# Reading a Heavy-Chain and Light-Chain Interface, One Replacement at a Time

The target is Lcl C-terminal domain-containing protein from unclassified Limnohabitans.

Target sequence: MLKSMFKILTVSALPLLLLAGCERYESLPQCSSFLDTGHPVTLQLDPNGSALDKAEGLRWYRCSAGQRFSNAQCVGDAIELPRQEALAYATEFAARAGQPWRLPTVGEMATLKQDHCTNPALDTRVFPSIQITNYWTSSTSLNGPSMGCTVYTFNGNSICKEVVTQKRPFLLVMDAKP

Starting antibody, numbered sequentially along each chain: VH: QVQLQESGPGLVAPSQSLSITCTVSGFFLEENQMNWVRQPPGKGLEWLGMIGVRGITAYNSALKSRLSISKDNSKSQVFLKMNSLHTDDTARYYCARLSGSKLLYWGQGTTVTVSS VL: DIVLTQSPASLSASVGETVTITCRASGNVKSLLAWYQQKQGKSPQLLVYYAKHLEDGVPSRFSGSGSGTQYSLKINSLQPDDFGSYYCQHSYDGITFGGGTKLEIK

Computed backbone of the complex, before any changes:
Amino acid sequence: MLKSMFKILTVSALPLLLLAGCERYESLPQCSSFLDTGHPVTLQLDPNGSALDKAEGLRWYRCSAGQRFSNAQCVGDAIELPRQEALAYATEFAARAGQPWRLPTVGEMATLKQDHCTNPALDTRVFPSIQITNYWTSSTSLNGPSMGCTVYTFNGNSICKEVVTQKRPFLLVMDAKP
Amino acid sequence: QVQLQESGPGLVAPSQSLSITCTVSGFFLEENQMNWVRQPPGKGLEWLGMIGVRGITAYNSALKSRLSISKDNSKSQVFLKMNSLHTDDTARYYCARLSGSKLLYWGQGTTVTVSS
Amino acid sequence: DIVLTQSPASLSASVGETVTITCRASGNVKSLLAWYQQKQGKSPQLLVYYAKHLEDGVPSRFSGSGSGTQYSLKINSLQPDDFGSYYCQHSYDGITFGGGTKLEIK
């Protein structure tokens, strides 16, 4: 019924109903469905639960912090922390692992963003248990010390007005050797 | 609105250096890999190199010893420098933004002629 | 470095014909292959990414196919606007372009 009324649009410009922002935008598909149609995995997946981005010199842990990678899946619950505690967690994790794991910056998270799909806008073949929520980054906010930057994994966009006491999950990344 | 614009010297003598600036708007260099591509007159596209989100560079192996790519995130500018110019370096020079694994956004390019 | 070899280097065709351009890689590029159209005096424009997926706004008469080391761009029912140069490009372990194919009206 509403679809047939679109033909009236050229005549009356039914302004409040049709022009009232009946937004005729194409919603993007879910990335799991979109990428399942022959899109290659662009990161090099390792059996130890890491993924290498050779172009950016980054190695990602494939699970949210607090989860363990086992049998191509992420086991356990993701840890959700205020920003300072997330940074401290990564420092302690790096020390225990003997590897320089850390929180990613907004720019580093942006390298994971998918352009043609959402919900989440990340490749779940690389991050099989990624939550659809705001993830902490190590980037500082220009909105003052009580704010931090997150990436909203639904669409992959950054938000730098997150109150630092909010409990959020986070990813771990390290520099890959040059 | 994504925009890229190259600005270069036009005419340069052999053995000197080339410097080209790509000025961008509508996106952040901190979040996007940038690439340089050239095209000699009547010839194909040749990738020159890239600068990544973190400032890591990679270069065309045949030209690597003569190329330097840098950027200034605060000015939204990417820089290409090429030393020891030859007449064969005459080309149109483009900057392009990588999106996924594809070069989706291109500048108009700037022509550089290397001539004595 | 992976080398991309396009063929043919040039091609003459009439409006309404169907043409195929090939791109052979010297090593497996894992379908990380794109196709570009360049009209004279213009910047390259993306047509196909990941070997077979059309960029938004590209007419459906364009199609890409292939995997591994062999890739093709097919243009059905050529239109006057399709004449120009075509390039393949891989992004597996760096970036390289093919030598190009010039498509001319017959």

Structures here are computed, and every reported effect on binding comes from a computational interface score, not an experiment.

## Step 1: Heavy-chain E31Q

Heavy-chain Glu31, in CDR-H1, rests against the target's Ala110. What happens if Gln keeps nearly the same size but gives up the negative charge?

Result: the replacement scores below the baseline, which stays unchanged. Gln31 still touches Ala110, and heavy-chain Lys102 even gains a hydrogen bond to the target's His116. These contacts don't explain the drop; the lost charge may matter.

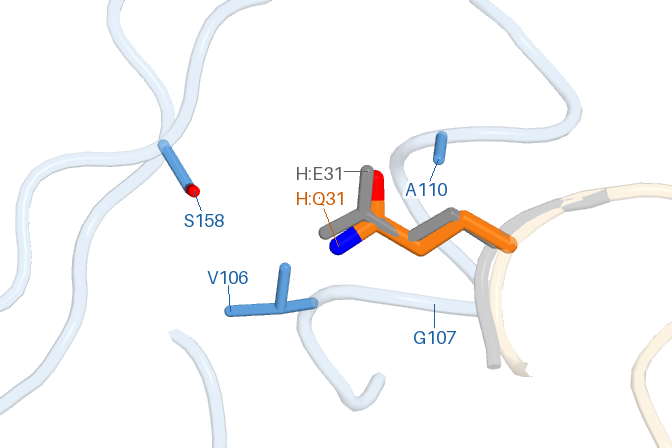
Heavy-chain E31Q near target residues Val106, Gly107, Ala110 and Ser158, with the old side chain gray, the new one orange and the target blue. Here and below, any dashes link polar atoms that lie close in one sampled model; a bond that most other predictions lack is treated as absent in the text.

## Step 2: Heavy-chain R54Y/S101G with light-chain S31Y

Heavy-chain Arg54, in CDR-H2, forms salt bridges with the target's Glu108 and Asp175, and its side chain hydrogen-bonds to the backbone of Glu56 and Gly57. It also sits near Arg102, a like charge. Heavy-chain Ser101 (CDR-H3) grazes Thr42, and light-chain Ser31 (CDR-L1) grazes Pro40. Can an aromatic ring replace the arginine while the other two sites change as well?

Result: predicted affinity decreases by a large margin, and the baseline stays. The model finds no reliable placement, so new contacts can't be read. An uncharged Tyr cannot form Arg54's salt bridges, a likely cost, but the three replacements are not separated.

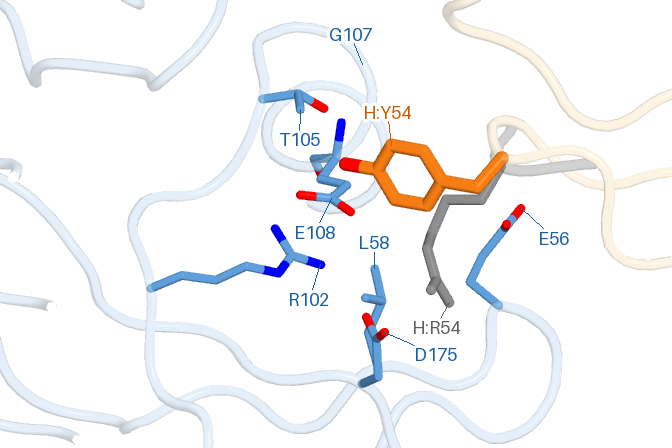
Heavy-chain R54Y laid onto the earlier design's pose, near target residues Glu56, Arg102, Glu108 and Asp175.

## Step 3: Heavy-chain I56R

Heavy-chain Ile56, in CDR-H2, only brushes the target's Ala55, Glu56 and Gly57. What does a long, positively charged side chain do here?

Result: the design scores above the baseline, so Arg56 is carried forward. It now lies against the target's Glu56 and Gly57. Its positive charge probably suits acidic Glu56, although the model shows no salt bridge between them.

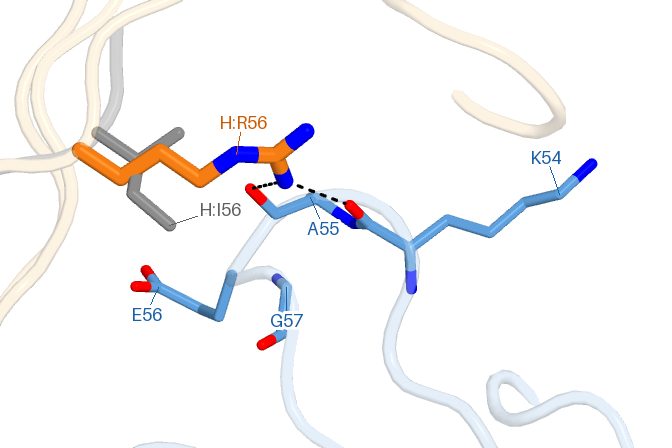
Heavy-chain I56R near target residues Lys54, Ala55, Glu56 and Gly57.

## Step 4: Light-chain L32Y

Light-chain Leu32, in CDR-L1, sits against the target's Pro40. Would a larger aromatic side chain with a hydroxyl group use this spot better?

Result: predicted affinity decreases, and Leu32 stays in the baseline. Yet Tyr32 touches both Pro40 and Thr42, and its side chain hydrogen-bonds to the backbone of Val41. More contacts accompany a lower score, so the contacts don't explain it; the added bulk may be unwelcome.

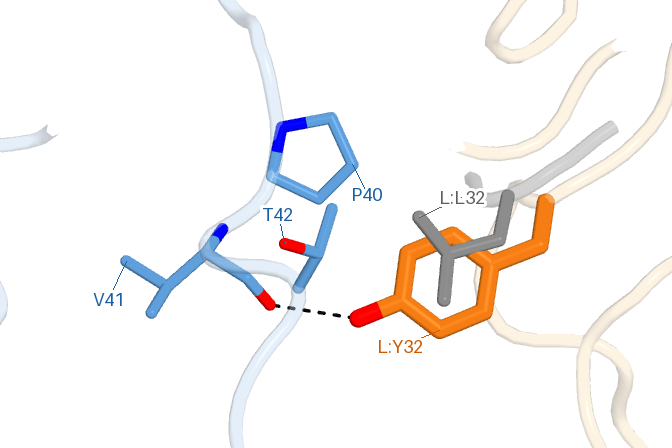
Light-chain L32Y near target residues Pro40, Val41 and Thr42.

## Step 5: Heavy-chain E31V/V53Y with light-chain D56H

Heavy-chain Glu31 touches the target's Val106 and Ala110. Heavy-chain Val53, in CDR-H2, hydrogen-bonds to Glu56 through its own backbone and lies against Glu56, Gly107, Glu108 and Thr111. Light-chain Asp56, in CDR-L2, just grazes His116. How does the interface take all three replacements?

Result: this version scores far below the baseline, which is kept. Its predicted pose is too uncertain to give new contacts. Tyr53 may be too bulky for a place where small Val53 already has many neighbors, but no single replacement can be blamed.

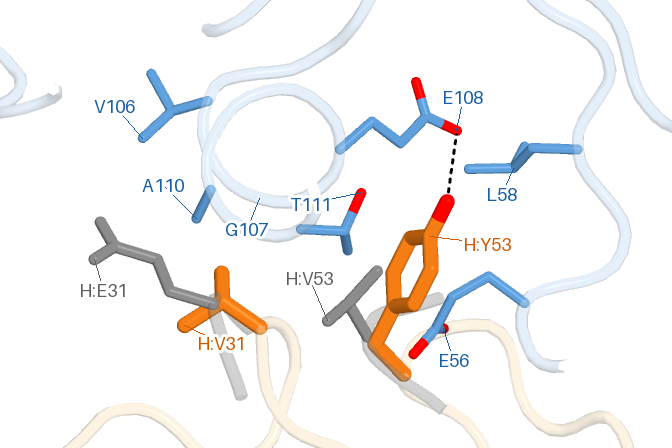
Heavy-chain E31V and V53Y near target residues Glu56, Val106, Gly107, Glu108, Ala110 and Thr111.

## Step 6: Heavy-chain Q33H

Heavy-chain Gln33, in CDR-H1, hydrogen-bonds to the target's Glu56. Can His, also polar but built around a ring, take its place?

Result: there is a large decrease in predicted affinity, and Gln33 remains. Here one replacement alone accounts for the drop. The model gives no dependable pose for His33; its different shape may not fit the space Gln occupies.

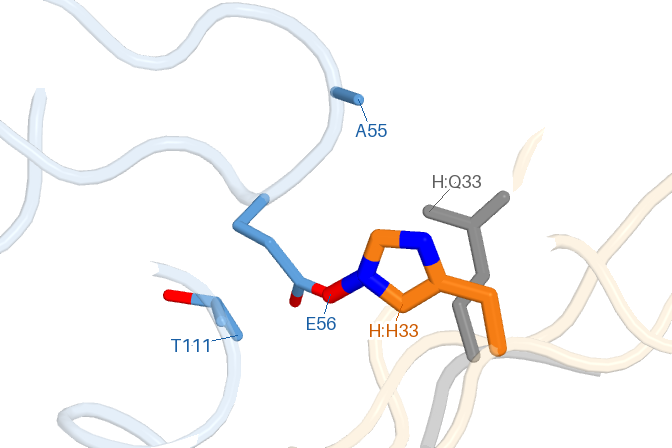
Heavy-chain Q33H near target residues Ala55, Glu56 and Thr111.

## Step 7: Light-chain S31G/Y92D

Light-chain Ser31 grazes the target's Pro40, while light-chain Tyr92, in CDR-L3, has no steady contact with the target. What follows from trimming the first and giving the second a negative charge?

Result: scoring above the baseline, both replacements are carried forward. Asp92 forms a salt bridge with the target's Lys54, and neighboring light-chain Asp93 now lies against that lysine. Gly31 still only grazes Pro40. Opposite charges plausibly help, though the pair was tested together.

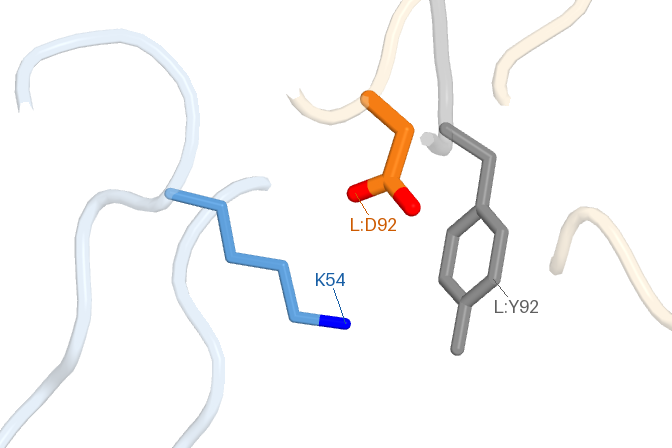
Light-chain Y92D near target residue Lys54.

## Step 8: Heavy-chain G100N

Heavy-chain Gly100, in CDR-H3, makes no steady contact with the target. Is there something nearby for a polar side chain to reach?

Result: predicted affinity increases, and Asn100 joins the baseline. Its side chain hydrogen-bonds to the backbone of the target's Lys113 and Asp115 and rests against Asp115. Heavy-chain Arg56 also gains contact with Ala55, and Lys102 with His116. The likely benefit is polar bonding that Gly, with no side chain, could not offer.

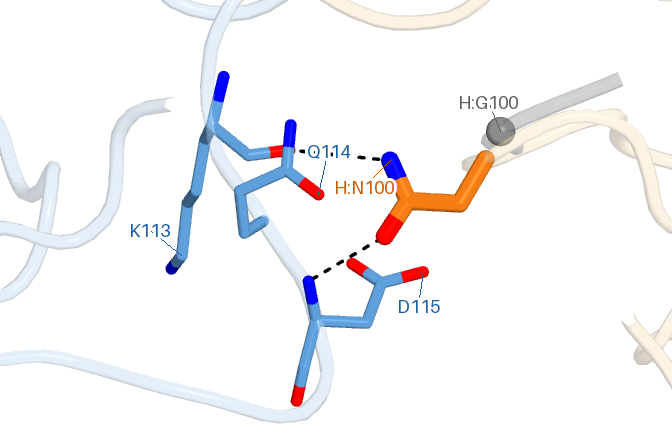
Heavy-chain G100N near target residues Lys113, Gln114 and Asp115.

## Step 9: Light-chain L32Y on the new baseline

Light-chain Leu32 still sits against the target's Pro40, but its surroundings have changed since step 4. Does Tyr fare differently now?

Result: it again scores below the baseline, and Leu32 stays. Tyr32 touches Pro40, Val41 and Thr42 and hydrogen-bonds to Val41's backbone, while light-chain Tyr50 gains contact with Thr42. Heavy-chain Arg56 loses Ala55, and Lys102 loses His116. Those distant losses may contribute, but step 4 shows the same drop without them.

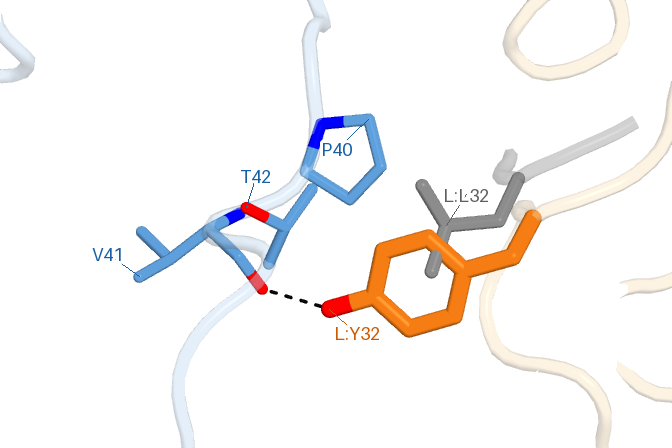
Light-chain L32Y in the updated design, near target residues Pro40, Val41 and Thr42.

## Step 10: Heavy-chain S101K with light-chain L32I/H53E

Heavy-chain Ser101 grazes the target's Thr42, and light-chain Leu32 touches Pro40. Light-chain His53, in CDR-L2, lies against Phe34 and His39 and hydrogen-bonds to His39. What do a longer side chain, a reshaped greasy one and a new acid do together?

Result: predicted affinity increases, and all three replacements are carried forward. Lys101 now rests on Thr42, Ile32 touches Pro40 and Thr42, and Glu53 keeps His53's contacts. Light-chain Tyr50 also meets Thr42, Lys52 meets His39, and Glu55 hydrogen-bonds to His116. The extra length of Lys101 may help, but this step cannot divide the credit.

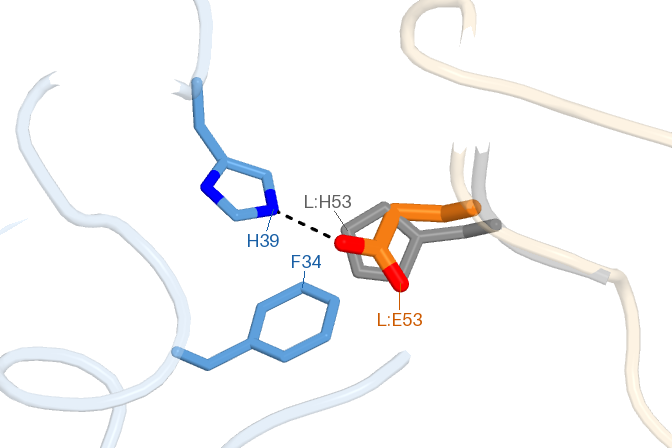
Light-chain H53E near target residues Phe34 and His39.

## Step 11: Light-chain I32L

Light-chain Ile32 touches the target's Pro40 and Thr42. Does it matter if Leu returns while the rest of the baseline stays?

Result: the score is about level with the baseline, and Ile32 is kept. Leu32 touches Pro40 but not Thr42. Both side chains are similar in size and greasiness, which probably explains the tie and suggests that step 10's gain rests mainly on its other replacements.

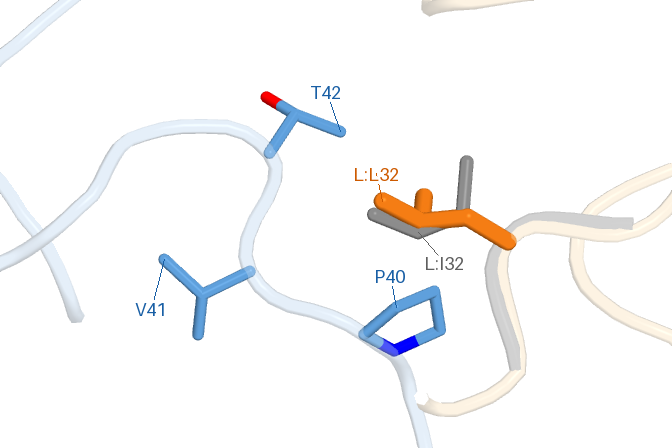
Light-chain I32L near target residues Pro40, Val41 and Thr42.

## Step 12: Light-chain G31R

Light-chain Gly31 only grazes the target's Pro40. Can a long, charged side chain make more of the position?

Result: predicted affinity is essentially unchanged, and Gly31 stays. Arg31 does settle against Pro40, but heavy-chain Gln33 loses its hydrogen bond to Glu56, and light-chain Lys52 loses His39. Gains and losses may cancel.

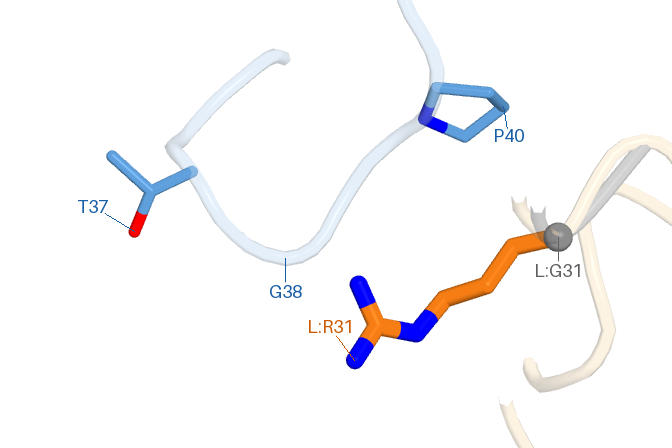
Light-chain G31R near target residues Thr37, Gly38 and Pro40.

## Step 13: Heavy-chain E30L with light-chain Y49E/D92H

Heavy-chain Glu30, in CDR-H1, grazes the target's Gly107. Light-chain Tyr49, a framework residue, lies against Phe34 and His116 and hydrogen-bonds to His116. Light-chain Asp92 holds its salt bridge with Lys54. What if all three change?

Result: the trio scores far below the baseline, which is retained. Leu30 still grazes Gly107. Glu49 keeps the hydrogen bond to His116 but not the broader contact with Phe34 and His116, and His92 merely skims Ala55. Light-chain Lys52 loses His39, and Glu53 loses Phe34 and its bond to His39. Losing Tyr49's aromatic surface is a plausible cost, but the effects are not separated.

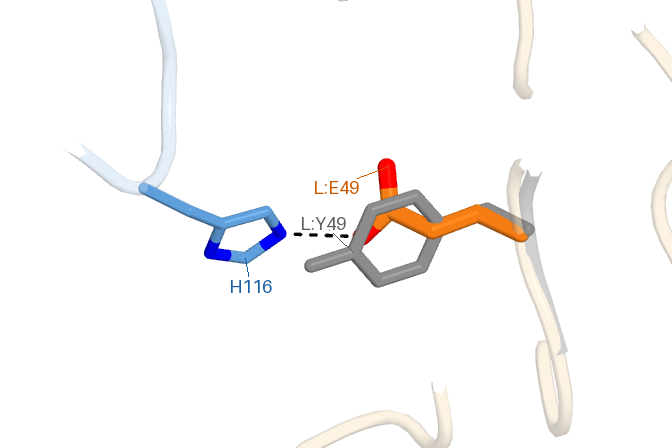
Light-chain Y49E near target residue His116, with the old binder laid onto the new pose.

## Step 14: Light-chain D92T

Light-chain Asp92 pairs with the target's Lys54. Is that charge needed, or will a small, neutral, polar side chain do?

Result: little changes in predicted affinity, and Asp92 stays in the baseline. Thr92 only grazes Ala55, and the salt bridge is gone. Light-chain Asp93 gains contact with Ala55, while heavy-chain Val53 loses Glu108 and light-chain Glu55 loses His116. Asp93, still beside Lys54, may partly cover for the missing charge.

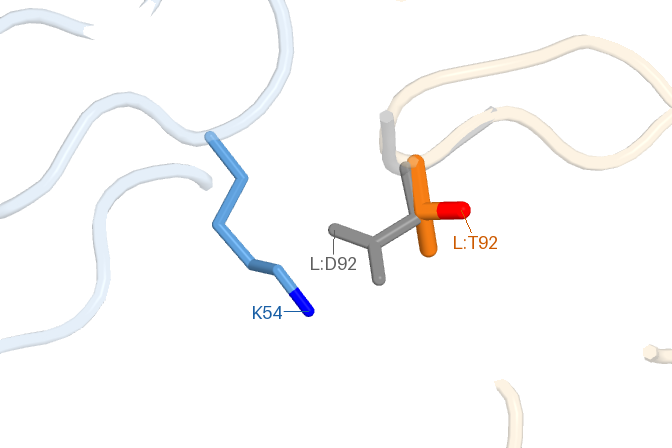
Light-chain D92T near target residue Lys54.

## The final design

The best design is the baseline left by step 10, scoring far above the start. It carries heavy-chain I56R/G100N/S101K and light-chain S31G/L32I/H53E/Y92D.

Final design: VH: QVQLQESGPGLVAPSQSLSITCTVSGFFLEENQMNWVRQPPGKGLEWLGMIGVRGRTAYNSALKSRLSISKDNSKSQVFLKMNSLHTDDTARYYCARLSNKKLLYWGQGTTVTVSS VL: DIVLTQSPASLSASVGETVTITCRASGNVKGILAWYQQKQGKSPQLLVYYAKELEDGVPSRFSGSGSGTQYSLKINSLQPDDFGSYYCQHSDDGITFGGGTKLEIK

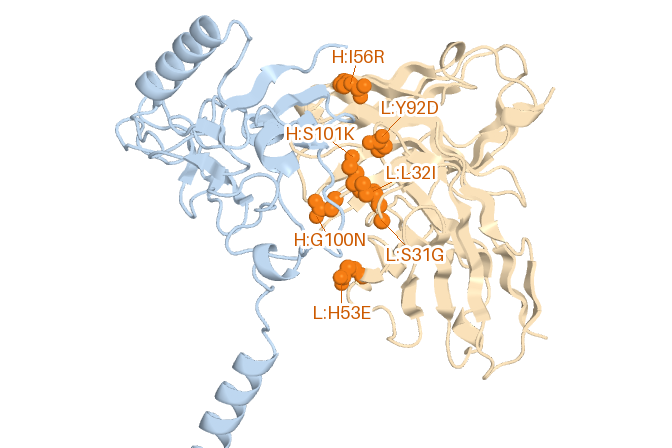
The whole final complex, with the target pale blue, the binder pale orange and the side chains that differ from the start shown as orange spheres.

## What this target wants from a binder

The predictions favor a heavy chain that meets the target's acidic residues with positive and polar side chains. Arg54 bridges Glu108 and Asp175, Lys102 pairs with Asp115, and Arg56 lies by Glu56. Asn100 adds hydrogen bonds to the backbone of Lys113 and Asp115. Gln33 is best kept: His alone is costly there, although step 12 loses Gln33's modelled bond without penalty. Glu31 also looks worth keeping, since even Gln lowers the score. A small Val53 seems sensible, but Tyr was tried there only alongside other changes.

On the light chain, position 32 favors a medium-sized greasy residue against Pro40; Leu and Ile score alike, while Tyr loses twice despite extra contacts. Tyr49 probably deserves its place beside Phe34 and His116, though its replacement was never tested alone. An acid at position 92 can pair with Lys54 but does not appear essential, and position 31 tolerates Gly or Arg equally. Lys101 and Glu53 arrived in a successful group, so their separate value remains open.

Above all, the predictions advise against giving up Arg54's charge or adding bulk at position 32, and against judging a replacement by its number of contacts alone.